The target is a DUF4142 domain-containing protein from Aurantimonadaceae.

Target sequence: MKTQFLTIAAIVALGLSAPAHAQTQAAPDGGAAMGESAMDTDKTAMPAPQNVKTATNFVPMAAVSNSFEIESSNLALTKSQNEDVRGFAEMMATDHSNAAMKMQQAVEESGTGLTVPTGLDARHQTMLDELSAADDSEFDAAYIAMQQKAHDEAVTLFTAYSQNGEDGPIKTFAANTLPTLKEHKQMVDAMK

Starting binder: DDEFEKEFRAALNLFLRMVRKLFEEFFGNGGGGDEENVEKYARQLPFLFELFLPQFYRQFIRRL

Backbone model:
Amino acid sequence: MKTQFLTIAAIVALGLSAPAHAQTQAAPDGGAAMGESAMDTDKTAMPAPQNVKTATNFVPMAAVSNSFEIESSNLALTKSQNEDVRGFAEMMATDHSNAAMKMQQAVEESGTGLTVPTGLDARHQTMLDELSAADDSEFDAAYIAMQQKAHDEAVTLFTAYSQNGEDGPIKTFAANTLPTLKEHKQMVDAMK
Amino acid sequence: DDEFEKEFRAALNLFLRMVRKLFEEFFGNGGGGDEENVEKYARQLPFLFELFLPQFYRQFIRRL
Repeated sequence: MKTQFLTIAAIVALGLSAPAHAQTQAAPDGGAAMGESAMDTDKTAMPAPQNVKTATNFVPMAAVSNSFEIESSNLALTKSQNEDVRGFAEMMATDHSNAAMKMQQAVEESGTGLTVPTGLDARHQTMLDELSAADDSEFDAAYIAMQQKAHDEAVTLFTAYSQNGEDGPIKTFAANTLPTLKEHKQMVDAMK
Repeated sequence: DDEFEKEFRAALNLFLRMVRKLFEEFFGNGGGGDEENVEKYARQLPFLFELFLPQFYRQFIRRL
């Protein structure tokens, strides 16, 4: 523990040079966007997932979704003793890390100049904090409920963008990822 | 302390698995070492670090 912790602390400290998305989030005049104002919001809140038609909106929404899945599932691997929950969490952590990497590649190939944000917005951070604070007897149910909601949103978002987004590598990424998200949703809907 | 160590280890283990998968994707059998794959790896590895940094930072803040 202590030796391993000191090594990782050094790596994390070196990597903490200015996470821009944490410092560039400006509060809007008088109207706070509901925890989704971290990126590219120069107006009101982000569109609803079913209405997303631009990479400018899709990329940050998909990025935050992937980050939440990774972090909440790593938490489940430490807190849950239910083998079905742990197996699902392992799959979520791996598959959504893969999806984040694939999205970064698609964004780079697109030539759009977009940046894939990392980290959580306020809404997803609140959800993660709620999971972290849950008693052991309540954790699995809370995790499963959040996963159902998150995957409903993700399937809706990726469906909309894969159908209505700008042609190119980012739209292709959404179309290629959607079957995996649907499989995840089917799996978590079958868990109780 | 026990719960912190478990959470940190879970994130670290996943990060290391993703680094290995990335390496295998760009330098695995038949495709390793060409200039395009080297450039793709060089762009993806920093992103992988950025993807996991908030997780590591949150764990440190909780200990404070």

All structures and binding effects here are predicted, not measured.

What does R43H+E50Y+R63K do to the starting binder? Its Arg43 forms a salt bridge with target Glu108, Glu50 makes a backbone hydrogen bond with target Thr118, and Arg63 has no lasting partner.

Prediction: The calculation strongly disfavors this candidate and finds no reliable pose. Histidine, shorter and mostly neutral, probably cannot maintain the bridge.

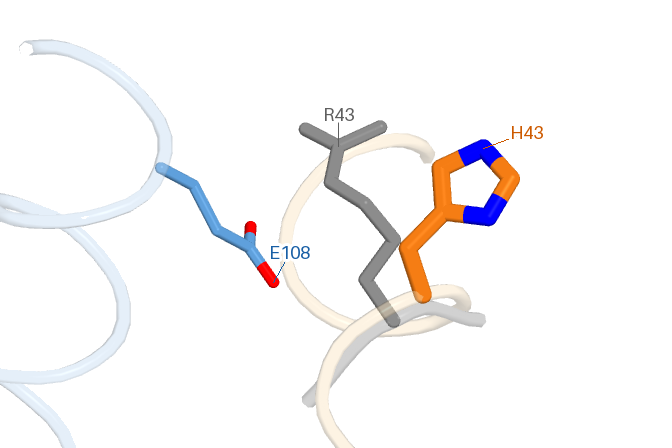
R43H overlaid on the starting pose near Glu108, with the old side chain gray, the new orange and target residues blue. These views use one predicted model apiece and draw its polar contacts as dashes; the text follows the consensus of the predictions, so the two can differ.

How does F4L+K6Q+Q44P fare? Binder Phe4 makes no regular contact, Lys6 rests on target Thr78, and Gln44 on target Gln104 and Gln105.

Prediction: It is computed to be unfavorable, with an uncertain placement. Proline may distort the binder's second helix.

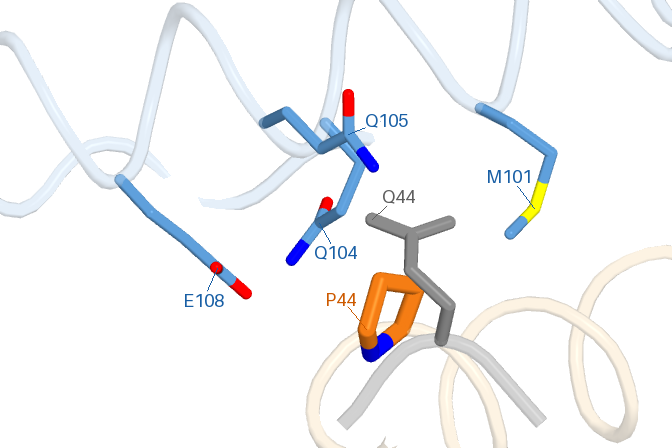
Q44P with target Met101, Gln104, Gln105 and Glu108.

What about A10R+L22R+R62K? Binder Ala10 grazes target Asn74 and Thr78, Leu22 grazes target Met101, and Arg62 target Ser132.

Prediction: Binding is predicted to weaken greatly, and no dependable pose emerges. The new arginines may crowd the interface or disturb the binder's fold.

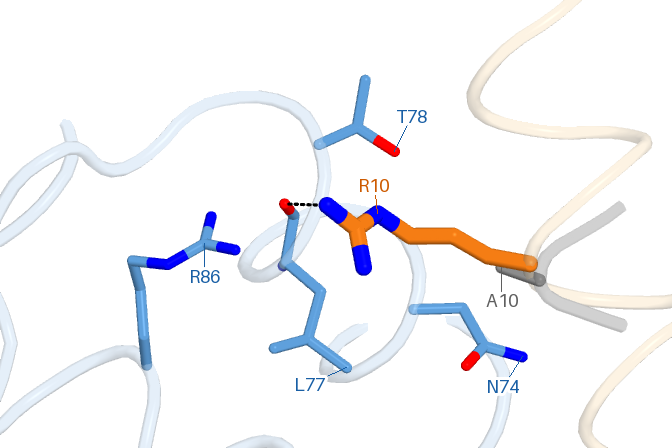
A10R with target Asn74, Leu77, Thr78 and Arg86.

How does E3K+E7N+K21E+L48F compare? Binder Glu7 lies against target Leu75 and Thr78, and Leu48 against target Met101. Glu3 brushes target Lys79, and Lys21 target Thr94 and Asn98.

Prediction: It is strongly disfavored by the calculation, leaving the pose unresolved. Charge repulsion near target Lys79 could contribute.

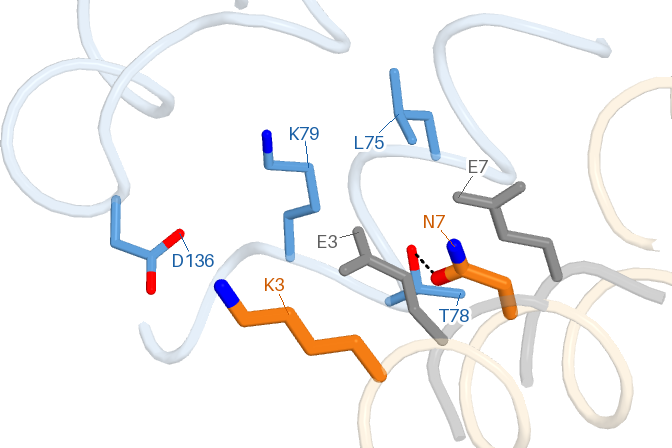
E7N and E3K with target Leu75, Thr78, Lys79 and Asp136.

What follows from F47K+E50K+L51F? Binder Phe47 sits among target Ala100, Met101, Gln104, Val116 and Thr118. Glu50 hydrogen-bonds to target Thr118, and Leu51 meets target Ile70 and Ala100.

Prediction: The candidate is predicted to bind far more weakly, without a trustworthy pose. Lysine likely suits this largely nonpolar patch poorly.

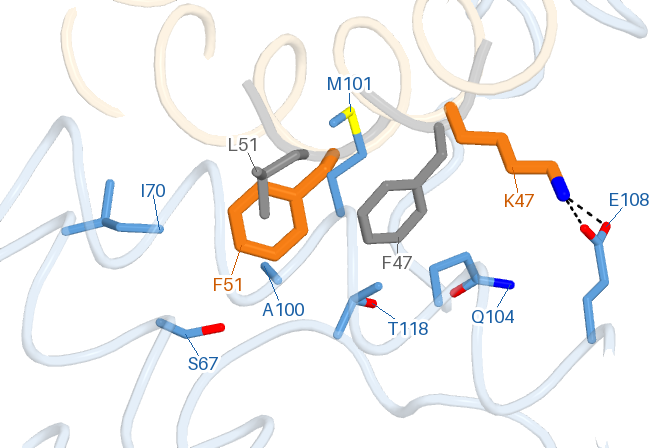
F47K and L51F with target Ile70, Ala100, Met101 and Thr118.

What does A11L+F26Y+Q55I do? Binder Ala11 skims target Asn74, and Phe26 target Gln105. Gln55 touches target Glu71 and hydrogen-bonds to target Asn74.

Prediction: It is predicted to strengthen binding and becomes the current lead. In a shifted pose, Leu11 gains packing and a backbone hydrogen bond with target Asn74, Tyr26 hydrogen-bonds to target Gln105, and Ile55 covers target Ile70 and Glu71. Added nonpolar contact and the new hydroxyl may both help.

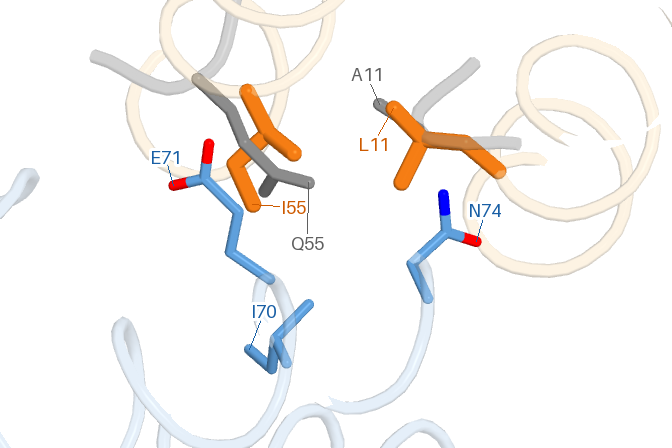
Q55I and A11L with target Ile70, Glu71 and Asn74.

How does the current lead respond to E3D+L14I+R43G+L64A? Its Glu3 grazes target Thr78, Leu14 contacts target Ala93, Arg43 pairs with target Glu108, and Leu64 is unengaged.

Prediction: The change is computed to be unfavorable. Ile14 keeps its contact, but Gly43 loses the salt bridge and may loosen its helix.

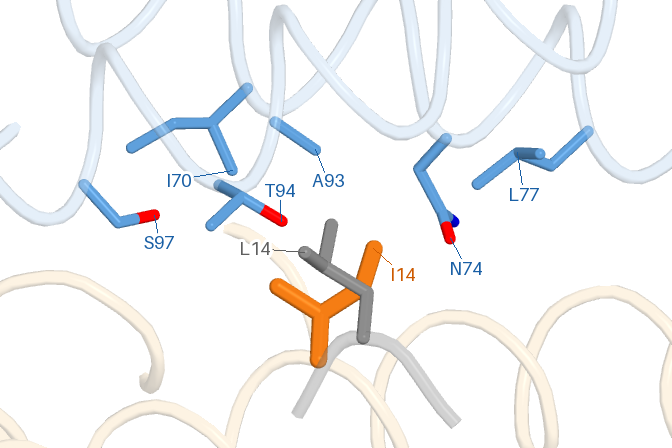
L14I with target Ala93, Thr94 and Ser97.

What about L14T+M18Y+F47T+L51Y? Binder Leu14 meets target Ala93, and Met18 target Ser97. Phe47 and Leu51 both contact target Ala100 and Thr118.

Prediction: Much weaker binding is predicted, with no credible pose. Threonine probably underfills Phe47's space, while the tyrosines may be too bulky.

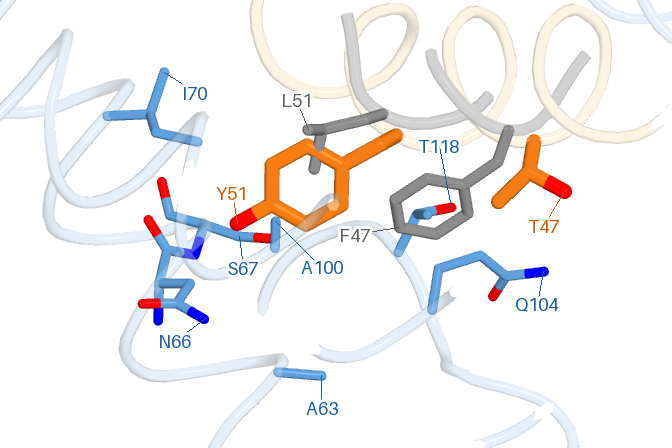
L51Y and F47T overlaid on the earlier pose, with target Ile70, Ala100 and Thr118.

How does A10V+L14N+F49T fare? Binder Ala10 brushes target Asn74, Leu14 rests on target Ala93, and Phe49 lacks a stable partner.

Prediction: The calculation strongly disfavors it. Val10 reaches target Leu77, Asn14 hydrogen-bonds to target Asn74, and Thr49 meets target Gly15, but Leu11 loses its backbone hydrogen bond. These contacts hardly explain so large a decline.

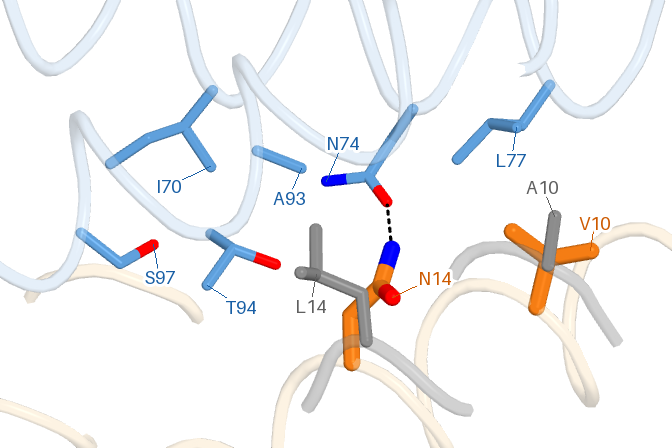
L14N and A10V with target Asn74, Leu77 and Ala93.

What follows from E7Q+M18S+V19A? Binder Glu7 touches target Thr78 and makes a backbone hydrogen bond with target Asn74. Met18 contacts target Ser97, and Val19 is unengaged.

Prediction: The candidate is computed to be very unfavorable. Gln7 adds a hydrogen bond to target Thr78, but Ser18 only grazes target Ser97 and Met101, possibly leaving a gap.

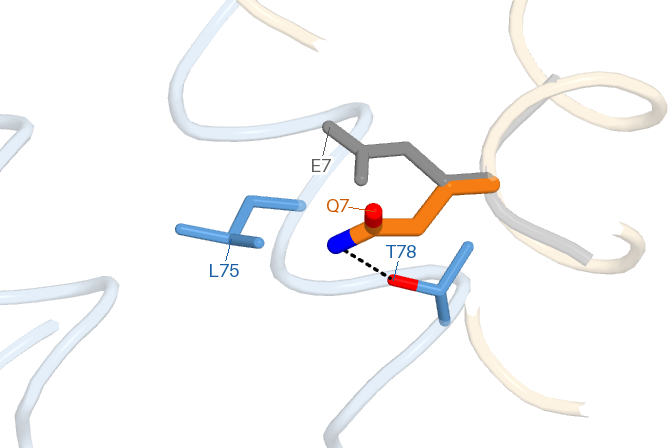
E7Q with target Leu75 and Thr78, the old binder overlaid on the new pose.

How does M18I+Y26I+E50Q compare? Binder Met18 lies on target Ser97, Tyr26 hydrogen-bonds to target Gln105, and Glu50 to target Thr118 through backbone.

Prediction: It is predicted to bind much more weakly, and its placement is unreliable. Isoleucine lacks both methionine's flexible reach and tyrosine's hydroxyl, either of which could matter.

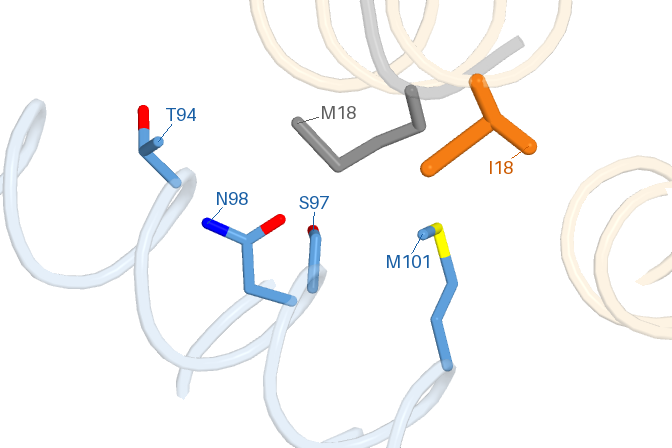
M18I overlaid on the earlier pose, with target Thr94, Ser97, Asn98 and Met101.

What does F47Q+R58E+Q59N do? Binder Phe47 covers target Ala100, Gln104, Val116 and Thr118, Arg58 pairs with target Glu71, and Gln59 skims target Asn74.

Prediction: It is heavily disfavored by the calculation, with no convincing pose. Losing the ring and confronting target Glu71 with another acid are plausible causes.

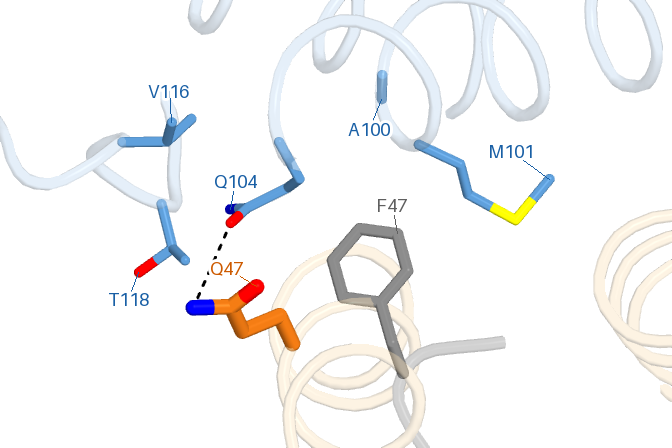
F47Q with target Ala100, Met101, Gln104, Val116 and Thr118.

What about L11S+E25N+F47T? Binder Leu11 sits on target Asn74, Glu25 engages target Lys102 and Gln105, and Phe47 covers the patch around target Val116.

Prediction: Binding is predicted to weaken sharply, and the pose is uncertain. Smaller, neutral polar side chains probably sacrifice both packing and a salt bridge.

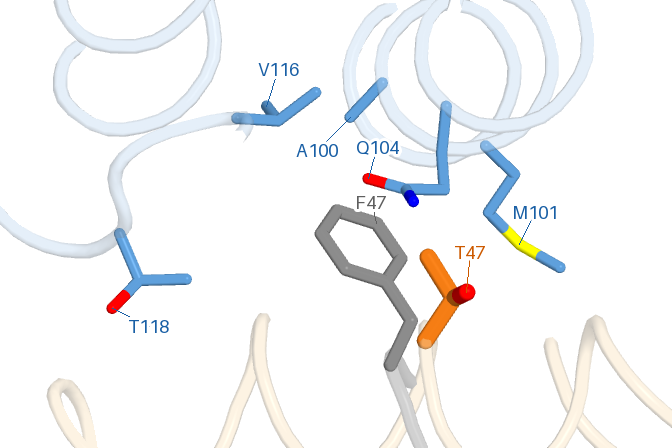
F47T with target Ala100, Met101, Gln104, Val116 and Thr118.

How does L14N+L16R+F52Y+Q59I fare? Binder Leu14 contacts target Ala93, and binder Leu16 is unengaged. Phe52 brushes target Ile70 and Ser97, and Gln59 target Asn74.

Prediction: The calculation favors it, making it the current lead. Tyr52 presses on target Ile70 and hydrogen-bonds to target Ser97, while Asn14, Arg16 and Ile59 make little or no contact. The shifted pose also pairs binder Glu3 with target Lys79. Tyrosine's hydroxyl plausibly helps; L14N appeared in a disfavored candidate too, so its own effect is unclear.

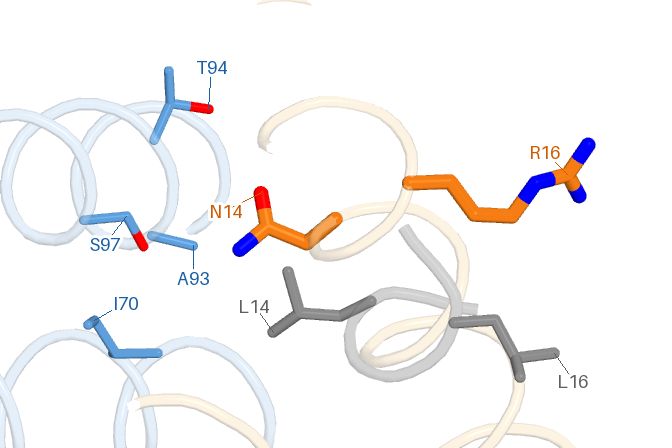
L14N and L16R with target Ile70, Ala93, Thr94 and Ser97.

What follows from M18T+F23Y+P54S+R62A? Binder Met18 now spans target Thr94, Ser97 and Asn98, and Arg62 pairs with target Glu71. Phe23 and Pro54 have no regular partners.

Prediction: It is predicted to weaken binding. Ser54 hydrogen-bonds to the backbone of target Thr118, but Thr18 retains only target Ser97 and Ala62 loses the bridge. The losses apparently outweigh the gain.

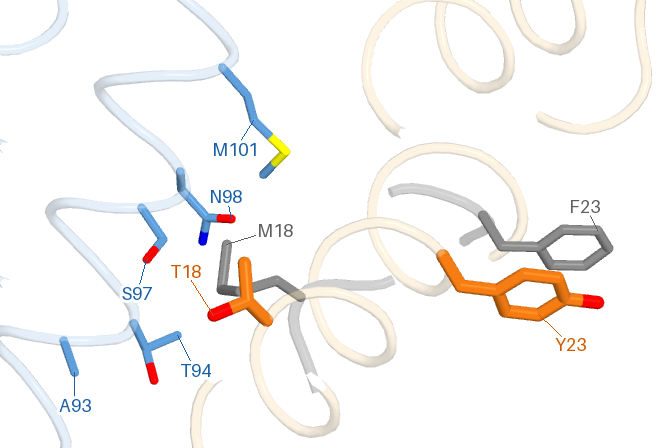
M18T and F23Y with target Thr94, Ser97 and Asn98.

How does E25Q+L48I+R62N compare? Binder Glu25 and Arg62 form salt bridges with target Lys102 and Glu71 respectively, and Leu48 contacts target Met101.

Prediction: It is computed to be highly unfavorable. Gln25 hydrogen-bonds to target Gln105, but both bridges vanish and Ile48 scarcely reaches target Met101. The neutral hydrogen bond seems a poor replacement.

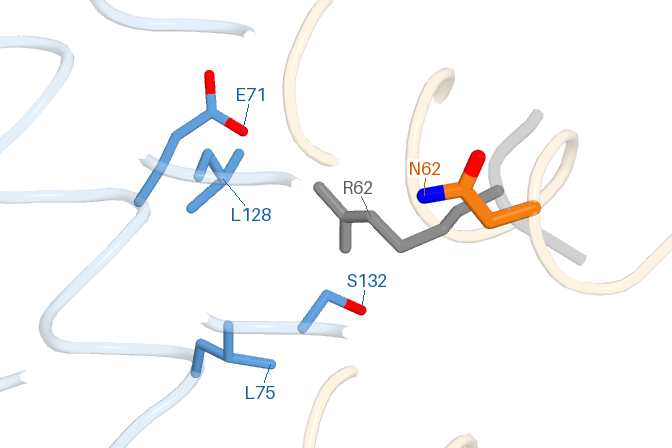
R62N with target Glu71, Leu75, Leu128 and Ser132.

What does E7Q+L53A+P54A do? Binder Glu7 contacts target Asn74 and Thr78, while Leu53 and Pro54 make no lasting contact.

Prediction: The candidate is predicted to bind more tightly and becomes the current lead. As the pose shifts, Gln7 adds target Leu75, Ala53 meets target Leu16, and Ala54 meets target Thr118. Removing proline may regularize the helix, although the earlier candidate with P54S was disfavored, so the combination may matter.

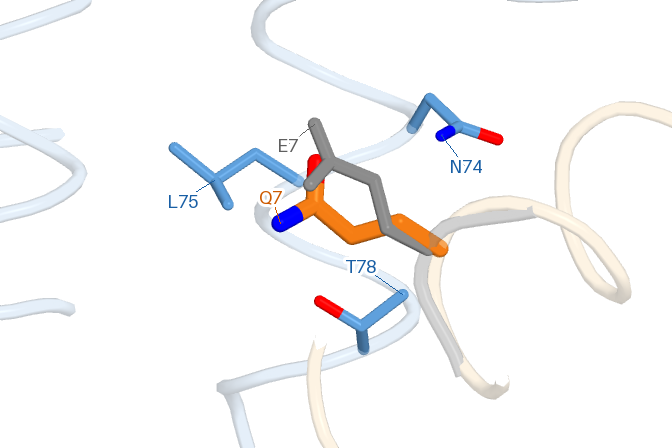
E7Q with target Asn74, Leu75 and Thr78, the old binder overlaid on the new pose.

What about A10V+M18S+F49T? Binder Ala10 grazes target Asn74 and Thr78, Met18 spans target Thr94, Ser97 and Asn98, and Phe49 is unengaged.

Prediction: It is disfavored by the calculation. Val10 contacts target Asn74 and Leu77, but Ser18 makes only glancing contact, and binder Phe47 leaves target Met101. Lost central packing is a likely cause.

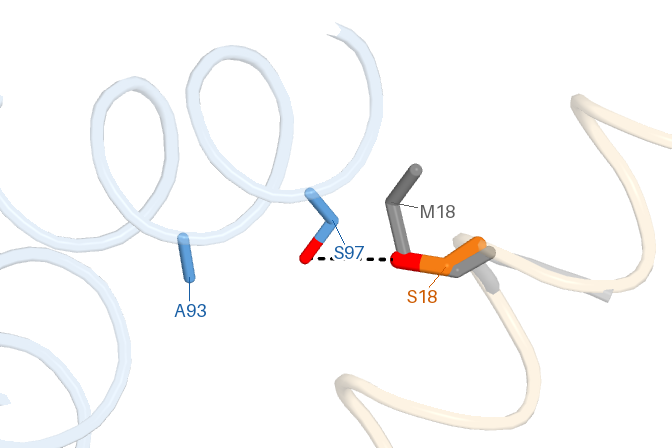
M18S with target Ala93 and Ser97, the old binder overlaid on the new pose.

The best design carries E7Q+A11L+L14N+L16R+F26Y+F52Y+L53A+P54A+Q55I+Q59I. It is predicted to bind far more tightly than the start, with a confidently modelled interface.

Final binder: DDEFEKQFRALLNNFRRMVRKLFEEYFGNGGGGDEENVEKYARQLPFLFELYAAIFYRIFIRRL

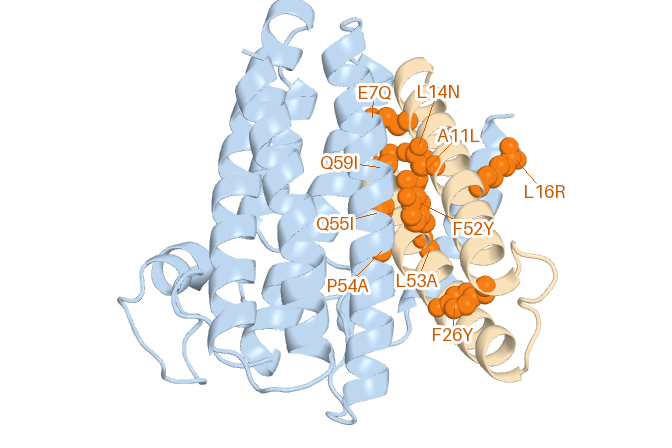
The final complex, with the target pale blue, the binder pale orange and substituted side chains as orange spheres.

Because substitutions always came in groups, individual preferences remain inferences. The predictions favor a hydrophobic center: binder Phe47, Leu48, Leu51 and Ile55 over target Ile70, Ala100, Met101, Val116 and Thr118, with long, flexible Met18 across target Thr94, Ser97 and Asn98. Every candidate replacing Phe47 or Met18 is disfavored.

Around that center, they favor binder Leu11 against target Asn74, small Ala54 beside target Thr118, and Tyr26 and Tyr52 offering hydroxyls to target Gln105 and Ser97. At the rim, they favor complementary charges: binder Glu3 and Glu25 opposite target Lys79 and Lys102, and arginines 17, 43, 58 and 62 opposite target Glu90, Glu108, Glu71 and Asp129. They argue against shrinking the central side chains or making them polar, removing or reversing rim charges, and placing proline within the second helix.